# Fitting a nanobody to an acidic patch on an acetyltransferase

How does a binder grip a surface where carboxylates sit beside exposed leucines? Covered acids need polar partners to replace water, while leucines suit nonpolar neighbours. This site on the N-acetylglutamate synthase-like GNAT family acetyltransferase of Pseudoclavibacter helvolus poses both demands.

Target: MPELQTHITVTSLSSLEDAAAFREISEAWISRLFSVTADDRRLLDDPLGEILEPGGDVLLARAESGGVLGCVALLPYGEGVFELAKMGVSPEAQGAGVGRRLVAAAIERAPQLGGRVVFLGSHSTLLPALHLYETAGFTRITREQLPVADYYARADTFMRLELG

Starting nanobody: QVQLVESGGGLVQAGGSLRLSCAASGYTFSTGMTGWYRQAPGKERELVAGIYSRIGKIYYADSVKGRFTISRDNAKNTVYLQMNSLKPEDTAVYYCAARTGRPRGKIYWGQGTQVTVSS

In silico complex, binder last:
Amino acid sequence: MPELQTHITVTSLSSLEDAAAFREISEAWISRLFSVTADDRRLLDDPLGEILEPGGDVLLARAESGGVLGCVALLPYGEGVFELAKMGVSPEAQGAGVGRRLVAAAIERAPQLGGRVVFLGSHSTLLPALHLYETAGFTRITREQLPVADYYARADTFMRLELG
Amino acid sequence: QVQLVESGGGLVQAGGSLRLSCAASGYTFSTGMTGWYRQAPGKERELVAGIYSRIGKIYYADSVKGRFTISRDNAKNTVYLQMNSLKPEDTAVYYCAARTGRPRGKIYWGQGTQVTVSS
């Protein structure tokens, strides 16, 4: 069956309904692969206050029907530093390029927010995600090269993209 | 040292009104999130109304839309909650909260003020 040319749009989180979709998608994969931590809970319970208000963004990929297919957050750390986090794609949208669209949109969005560098932490077992980031131009770095002193103990793979 | 001090709570009949105030010292309300939460006995604390200054949005819980109004007076460094058409289910301790506009900033809480709505 030819893939329907789903017209995917990527927009910023702007409503309670958007926040609920972000939480639902994120909790689904986090609880399936890991456990929801207090830090996860804090971000997902109030993304307006924890992410957008301090100068970050949450991007939602939407189907033509308006349904949310996936999400990604840009967490601000100050001084032009952002973290690409909470990347998730709904199971029914897997393999349709939604993740690529979200990563591309985040890379485009970050400079608009004053971003100069984007980093991420991931896990060596998440091969499709790591491939996606590498294809998008992220390069591997060590934990010591992270712009933060403390990062999730569960992460073992770190990447960075310089903007500009 | 940040302090948020609530006032204006009390006992009121259903259908009545109250105005809560929150004065801050050591914190300036103008650049971040500020709002009112409430906690009824045996329940989790919930957001009632919030001002998100950088994104330019004011937020109300569905249960209070049209009845409550949040406002901020920057000159007095004070946040208000005007509560009209009060119902017994509005009975709770009301907490003023503030979150800096800095990434990963702390959330500051007042000590709370009791609102009791009798039927």

All structures and binding outcomes here are computed, not measured. Numbering is sequential along each chain, and each round edits the parent, the best design so far.

Initially, the binder's CDR2 covers target Leu48 and Glu53, while CDR3 reaches target Asp46, Glu50 and Tyr77.

## 1. R99K + G101S

What do lysine and serine do in CDR3? The pair is predicted to bind better and becomes the parent. Binder Lys99 keeps arginine's salt bridges to target Asp46 and Glu50. Binder Ser101 hydrogen-bonds to target Glu53, which glycine only grazed. Satisfying that acid may explain the gain, though neither edit is tested alone.

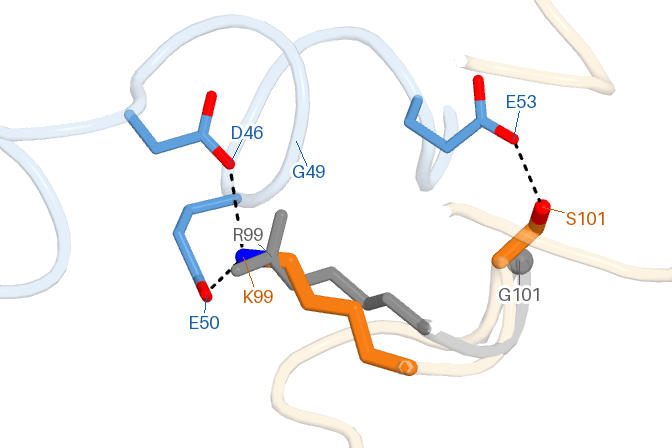
R99K + G101S, with old side chains gray, new ones orange, and target Asp46, Glu50 and Glu53 blue. Dashes in these pictures mark polar contacts in a single prediction; the text goes by what most predictions agree on, which may be fewer bonds.

## 2. Y59I + R104K

How do smaller side chains fare in CDR2 and CDR3? They are predicted to be tolerated, without gain, so the parent stays. Binder Ile59 keeps tyrosine's contact with target Leu16 and adds Leu48. However, binder position 104 leaves target Tyr77, and binder Tyr52 releases target Asp46, perhaps offsetting the added packing.

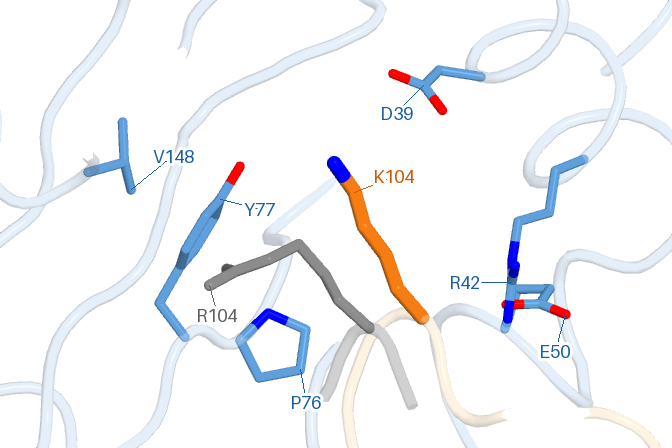
R104K with target Arg42, Glu50 and Tyr77.

## 3. Y52F + R102Y + R104G + G105F

What if CDR2 drops a hydroxyl while CDR3 turns more aromatic? The variant scores far below the parent and cannot be placed reliably. In the parent, binder Tyr52 hydrogen-bonds to target Asp46, and binder Arg104 rests on target Tyr77. Phenylalanine and glycine cannot fill those roles, but any of the four edits could contribute.

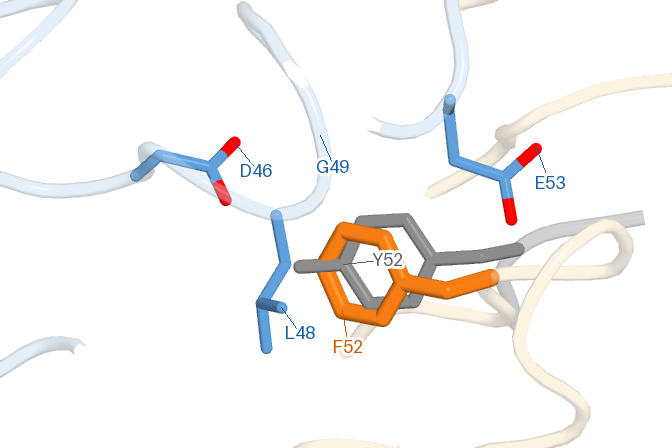
Y52F with target Asp46, Leu48, Gly49 and Glu53.

## 4. G32F + R102I

Do nonpolar edits suit these CDR1 and CDR3 positions? This design is predicted to bind worse. Before and after, binder positions 32 and 102 merely brush target Glu53 and Pro54, respectively. Contacts with target Leu48 shift elsewhere, without clearly explaining the drop.

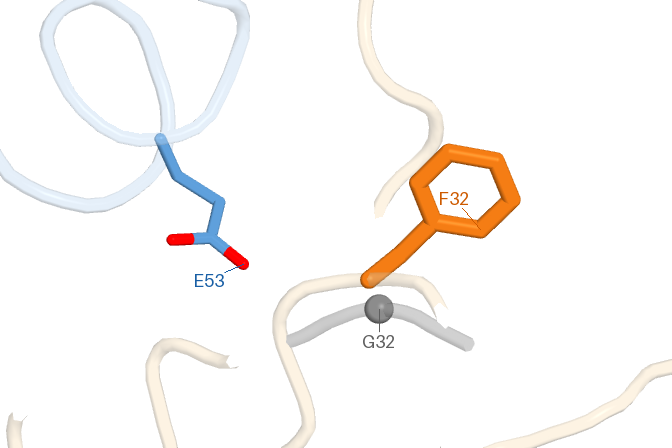
G32F with target Glu53.

## 5. Y52G + R54G

What happens with two more glycines in CDR2? They are predicted to be severely damaging, leaving no dependable pose. Gone are binder Tyr52's hydroxyl for target Asp46, its ring against target Leu48 and Gly49, and binder Arg54's side chain beside target Glu53. Glycine may also loosen the backbone that bonds to that glutamate.

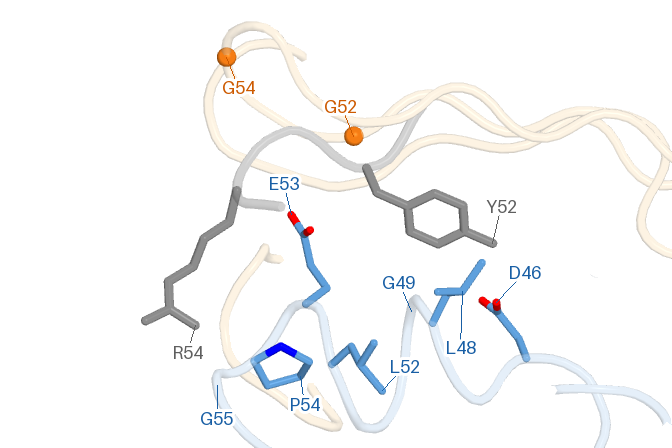
Y52G + R54G laid onto the parent's pose, with target Asp46, Leu48 and Glu53.

## 6. K57P + K99R + S101G + G105A

Can round 1 be reversed alongside a new proline and alanine? The result scores far below the parent, with no trustworthy placement. Binder position 101 loses the hydroxyl that met target Glu53, and proline at binder position 57 may distort CDR2. The causes cannot be separated.

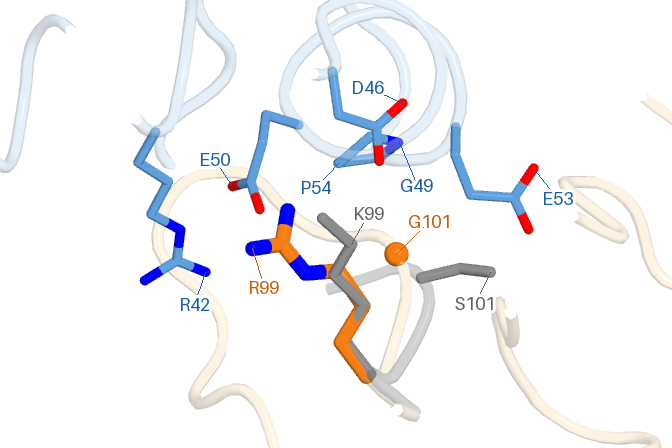
K99R + S101G laid onto the parent's pose, with target Asp46, Glu50 and Glu53.

## 7. K57M + R102T + K106P + I107L

What follows from shedding three positive charges and swapping isoleucine for leucine? The set is predicted to be advantageous and is carried forward. In CDR2, Met57 settles against target Ser15 and Leu48, where lysine made little contact; an uncharged chain plausibly suits that leucine. The CDR3 edits change little directly, while binder Leu47 gains contact with target Asp46 and binder Lys99 bonds to the backbone of target Gly49. No single edit earns the credit.

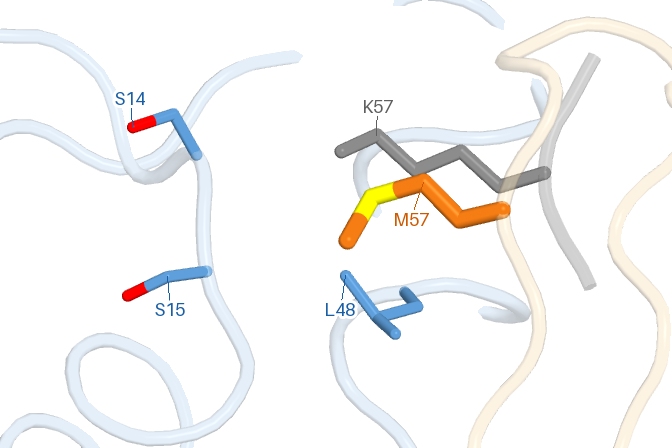
K57M with target Ser14, Ser15 and Leu48.

## 8. I58D + Y59F

How does CDR2 respond to aspartate beside phenylalanine? It is predicted to bind far worse. Binder Phe59 touches more than tyrosine did, adding target Ser14, Ser15 and Leu48, but binder Met57 loses that leucine. Binder Asp58 finds no steady partner and may unsettle the loop. Broader contact need not mean a better fit.

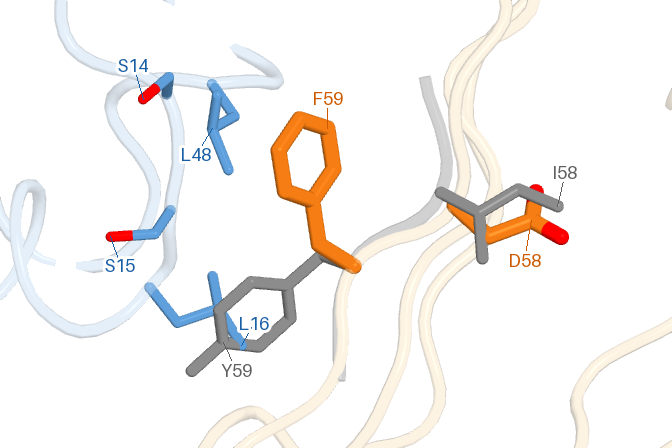
I58D + Y59F with the parent laid onto the new pose, beside target Ser14, Ser15, Leu16 and Leu48.

## 9. T34A + T100S

Does trimming a threonine each in CDR1 and CDR3 matter? The variant scores above the parent and replaces it. Neither position steadily touches the target, before or after, so contacts do not explain the gain.

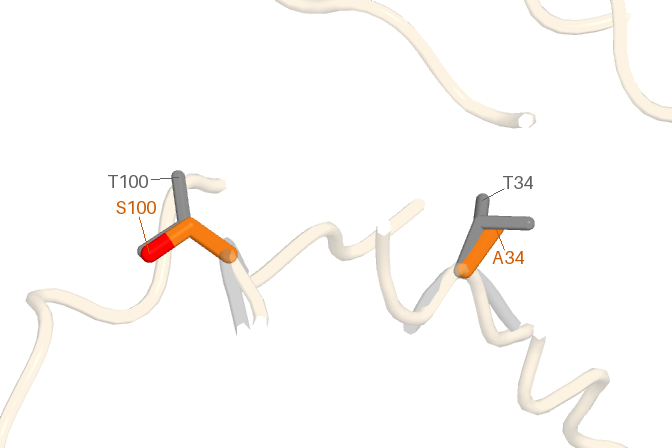
T34A + T100S, with no target residue close enough to draw.

## 10. F29L + G105A

What about leucine in CDR1 and alanine in CDR3? This design is predicted to bind better, and both edits are kept. Binder position 29 stays off the interface, and Ala105, like glycine, only skims target Arg42. An effect on loop shape is possible, but the contacts offer no explanation.

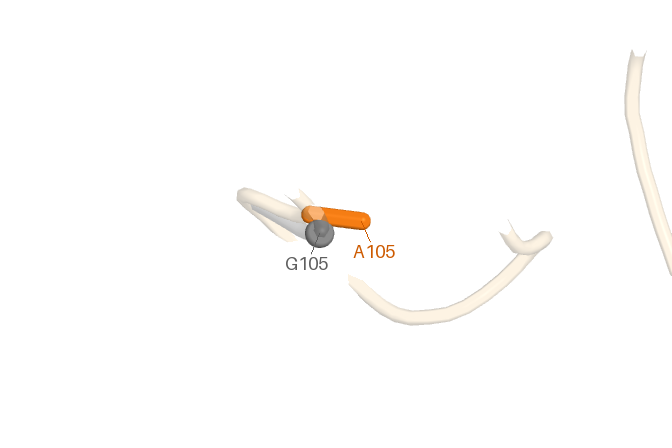
G105A, with no target residue close enough to draw.

## 11. S53V + P103G

Can valine and glycine stand in for serine and proline? The pair is predicted to be damaging. In CDR2, Val53 retains the backbone hydrogen bond to target Glu53. In CDR3, Gly103 gives up proline's packing against target Pro76, Tyr77 and Gly78, and binder Arg104 loses its hydrogen bond to that tyrosine. Proline probably supplies both surface and stiffness.

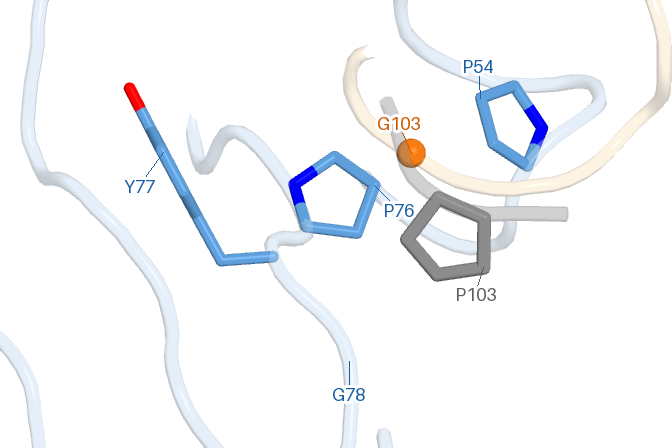
P103G with target Pro54, Pro76, Tyr77 and Gly78.

## 12. S101D + P103W

How does CDR3 take an acid and a large ring? The variant scores below the parent. Binder Asp101 lies against target Glu53 without serine's hydrogen bond, bringing like charges together. Binder Trp103 newly reaches target Leu43 and Leu75, but binder Arg104 loses target Tyr77, perhaps displaced by the bulk.

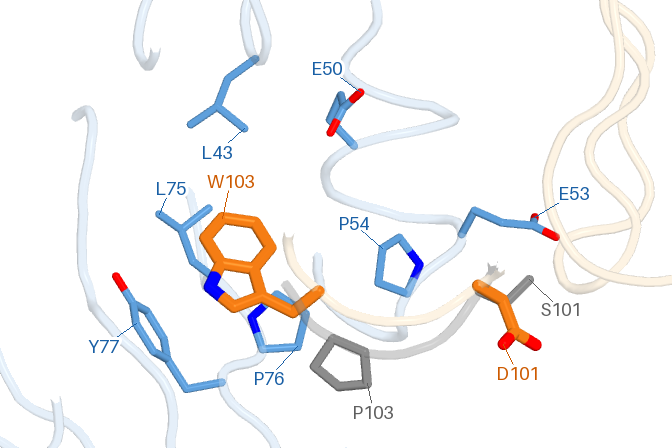
S101D + P103W with target Leu43, Glu53, Leu75 and Tyr77.

## 13. G32Y + I55V + K99R + P106F

What comes of editing all three loops? The design is predicted to bind far worse. Binder Arg99 forms salt bridges to target Asp46 and Glu50, which lysine lacks in this parent. Yet binder Val55 loses target Leu48, and binder Ser101 leaves target Glu53 as binder Tyr32 moves against it. Binder Arg104 also nears the like-charged target Arg42. These costs may outweigh the bridges.

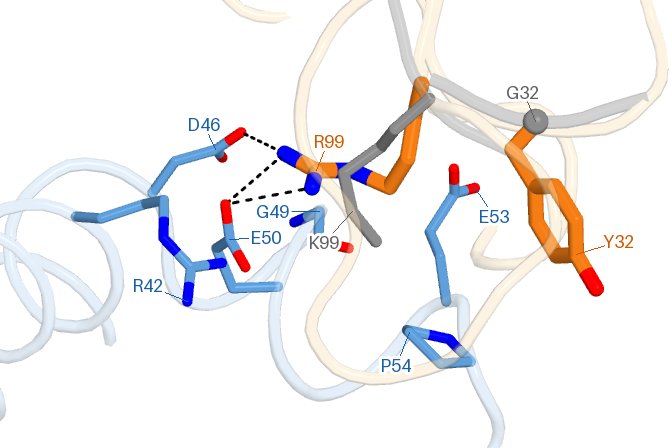
G32Y + K99R with target Arg42, Asp46, Glu50 and Glu53.

## 14. S101G + R104G

What if two CDR3 side chains are removed? The result scores below the parent. Binder Ser101's hydrogen bond to target Glu53 disappears, as do binder Arg104's bond and packing with target Tyr77. Two bonds to the target's backbone also lapse, suggesting a wider loosening.

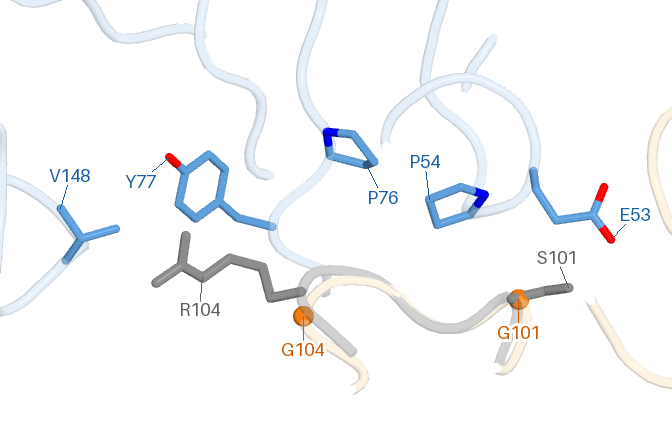
S101G + R104G with target Glu53 and Tyr77.

## 15. Y59E + P103I

Do glutamate in CDR2 and isoleucine in CDR3 fit? Together they are predicted to be strongly damaging. Binder Glu59 loses tyrosine's packing with target Leu16, plausibly a poor neighbour for a charge. Binder Ile103 keeps only target Pro76 of proline's partners, and binder Leu47 and Tyr52 both release target Asp46.

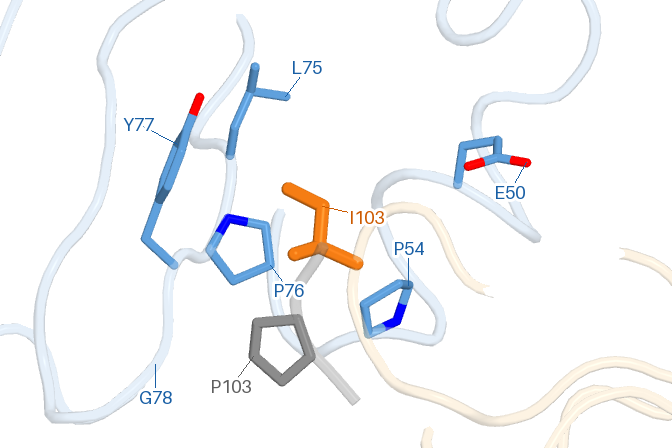
P103I with target Pro76, Tyr77 and Gly78.

## 16. S53H + M57V + I58V + R104W

How do two rings and two valines compare across CDR2 and CDR3? They score below the parent. Binder His53 preserves the backbone bond to target Glu53, and binder Trp104 touches target Asp39, Leu43 and Tyr77, though without arginine's hydrogen bond. Binder Val57 seems too short to match methionine's reach to target Ser15 and Leu48.

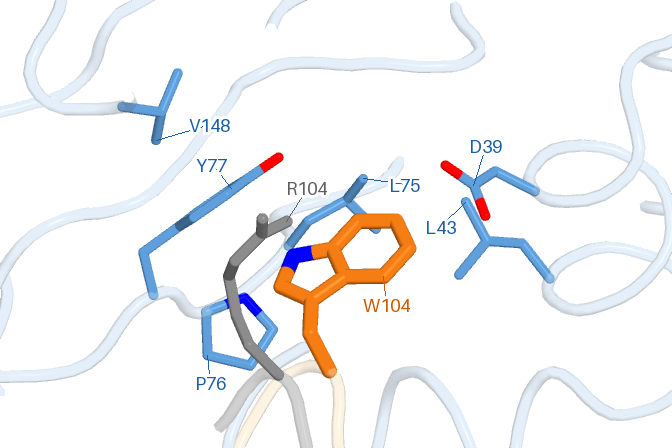
R104W with target Asp39, Leu43 and Tyr77.

## What the target wants

The best design comes from round 10 and scores far above the start. It carries F29L + T34A + K57M + R99K + T100S + G101S + R102T + G105A + K106P + I107L.

Final nanobody: QVQLVESGGGLVQAGGSLRLSCAASGYTLSTGMAGWYRQAPGKERELVAGIYSRIGMIYYADSVKGRFTISRDNAKNTVYLQMNSLKPEDTAVYYCAAKSSTPRAPLYWGQGTQVTVSS

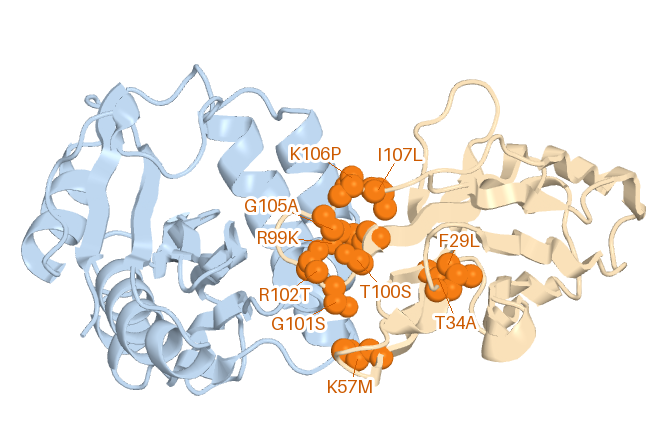
The final complex, with the target pale blue, the binder pale orange and side chains that differ from the start as orange spheres.

The predictions favor hydrogen-bond donors at the target's acids. Binder Tyr52 and Ser101 offer hydroxyls to target Asp46 and Glu53, respectively, and the binder's backbone at positions 53 to 55 also holds that glutamate. Binder Lys99 lies against target Glu50 and bonds to the backbone of target Gly49.

Around this polar centre, they favor nonpolar surface with enough reach: binder Ile55 and Met57 over target Leu48, and tyrosine or perhaps isoleucine at binder position 59 against target Leu16. At target Tyr77, they favor the binder's compact Pro103, with Arg104 both packing and hydrogen-bonding.

They disfavor glycine at these anchors, acids at binder positions 58, 59 and 101, and bulk that gains contacts at the expense of existing hydrogen bonds. Because every round combines edits, each single-position preference remains an inference.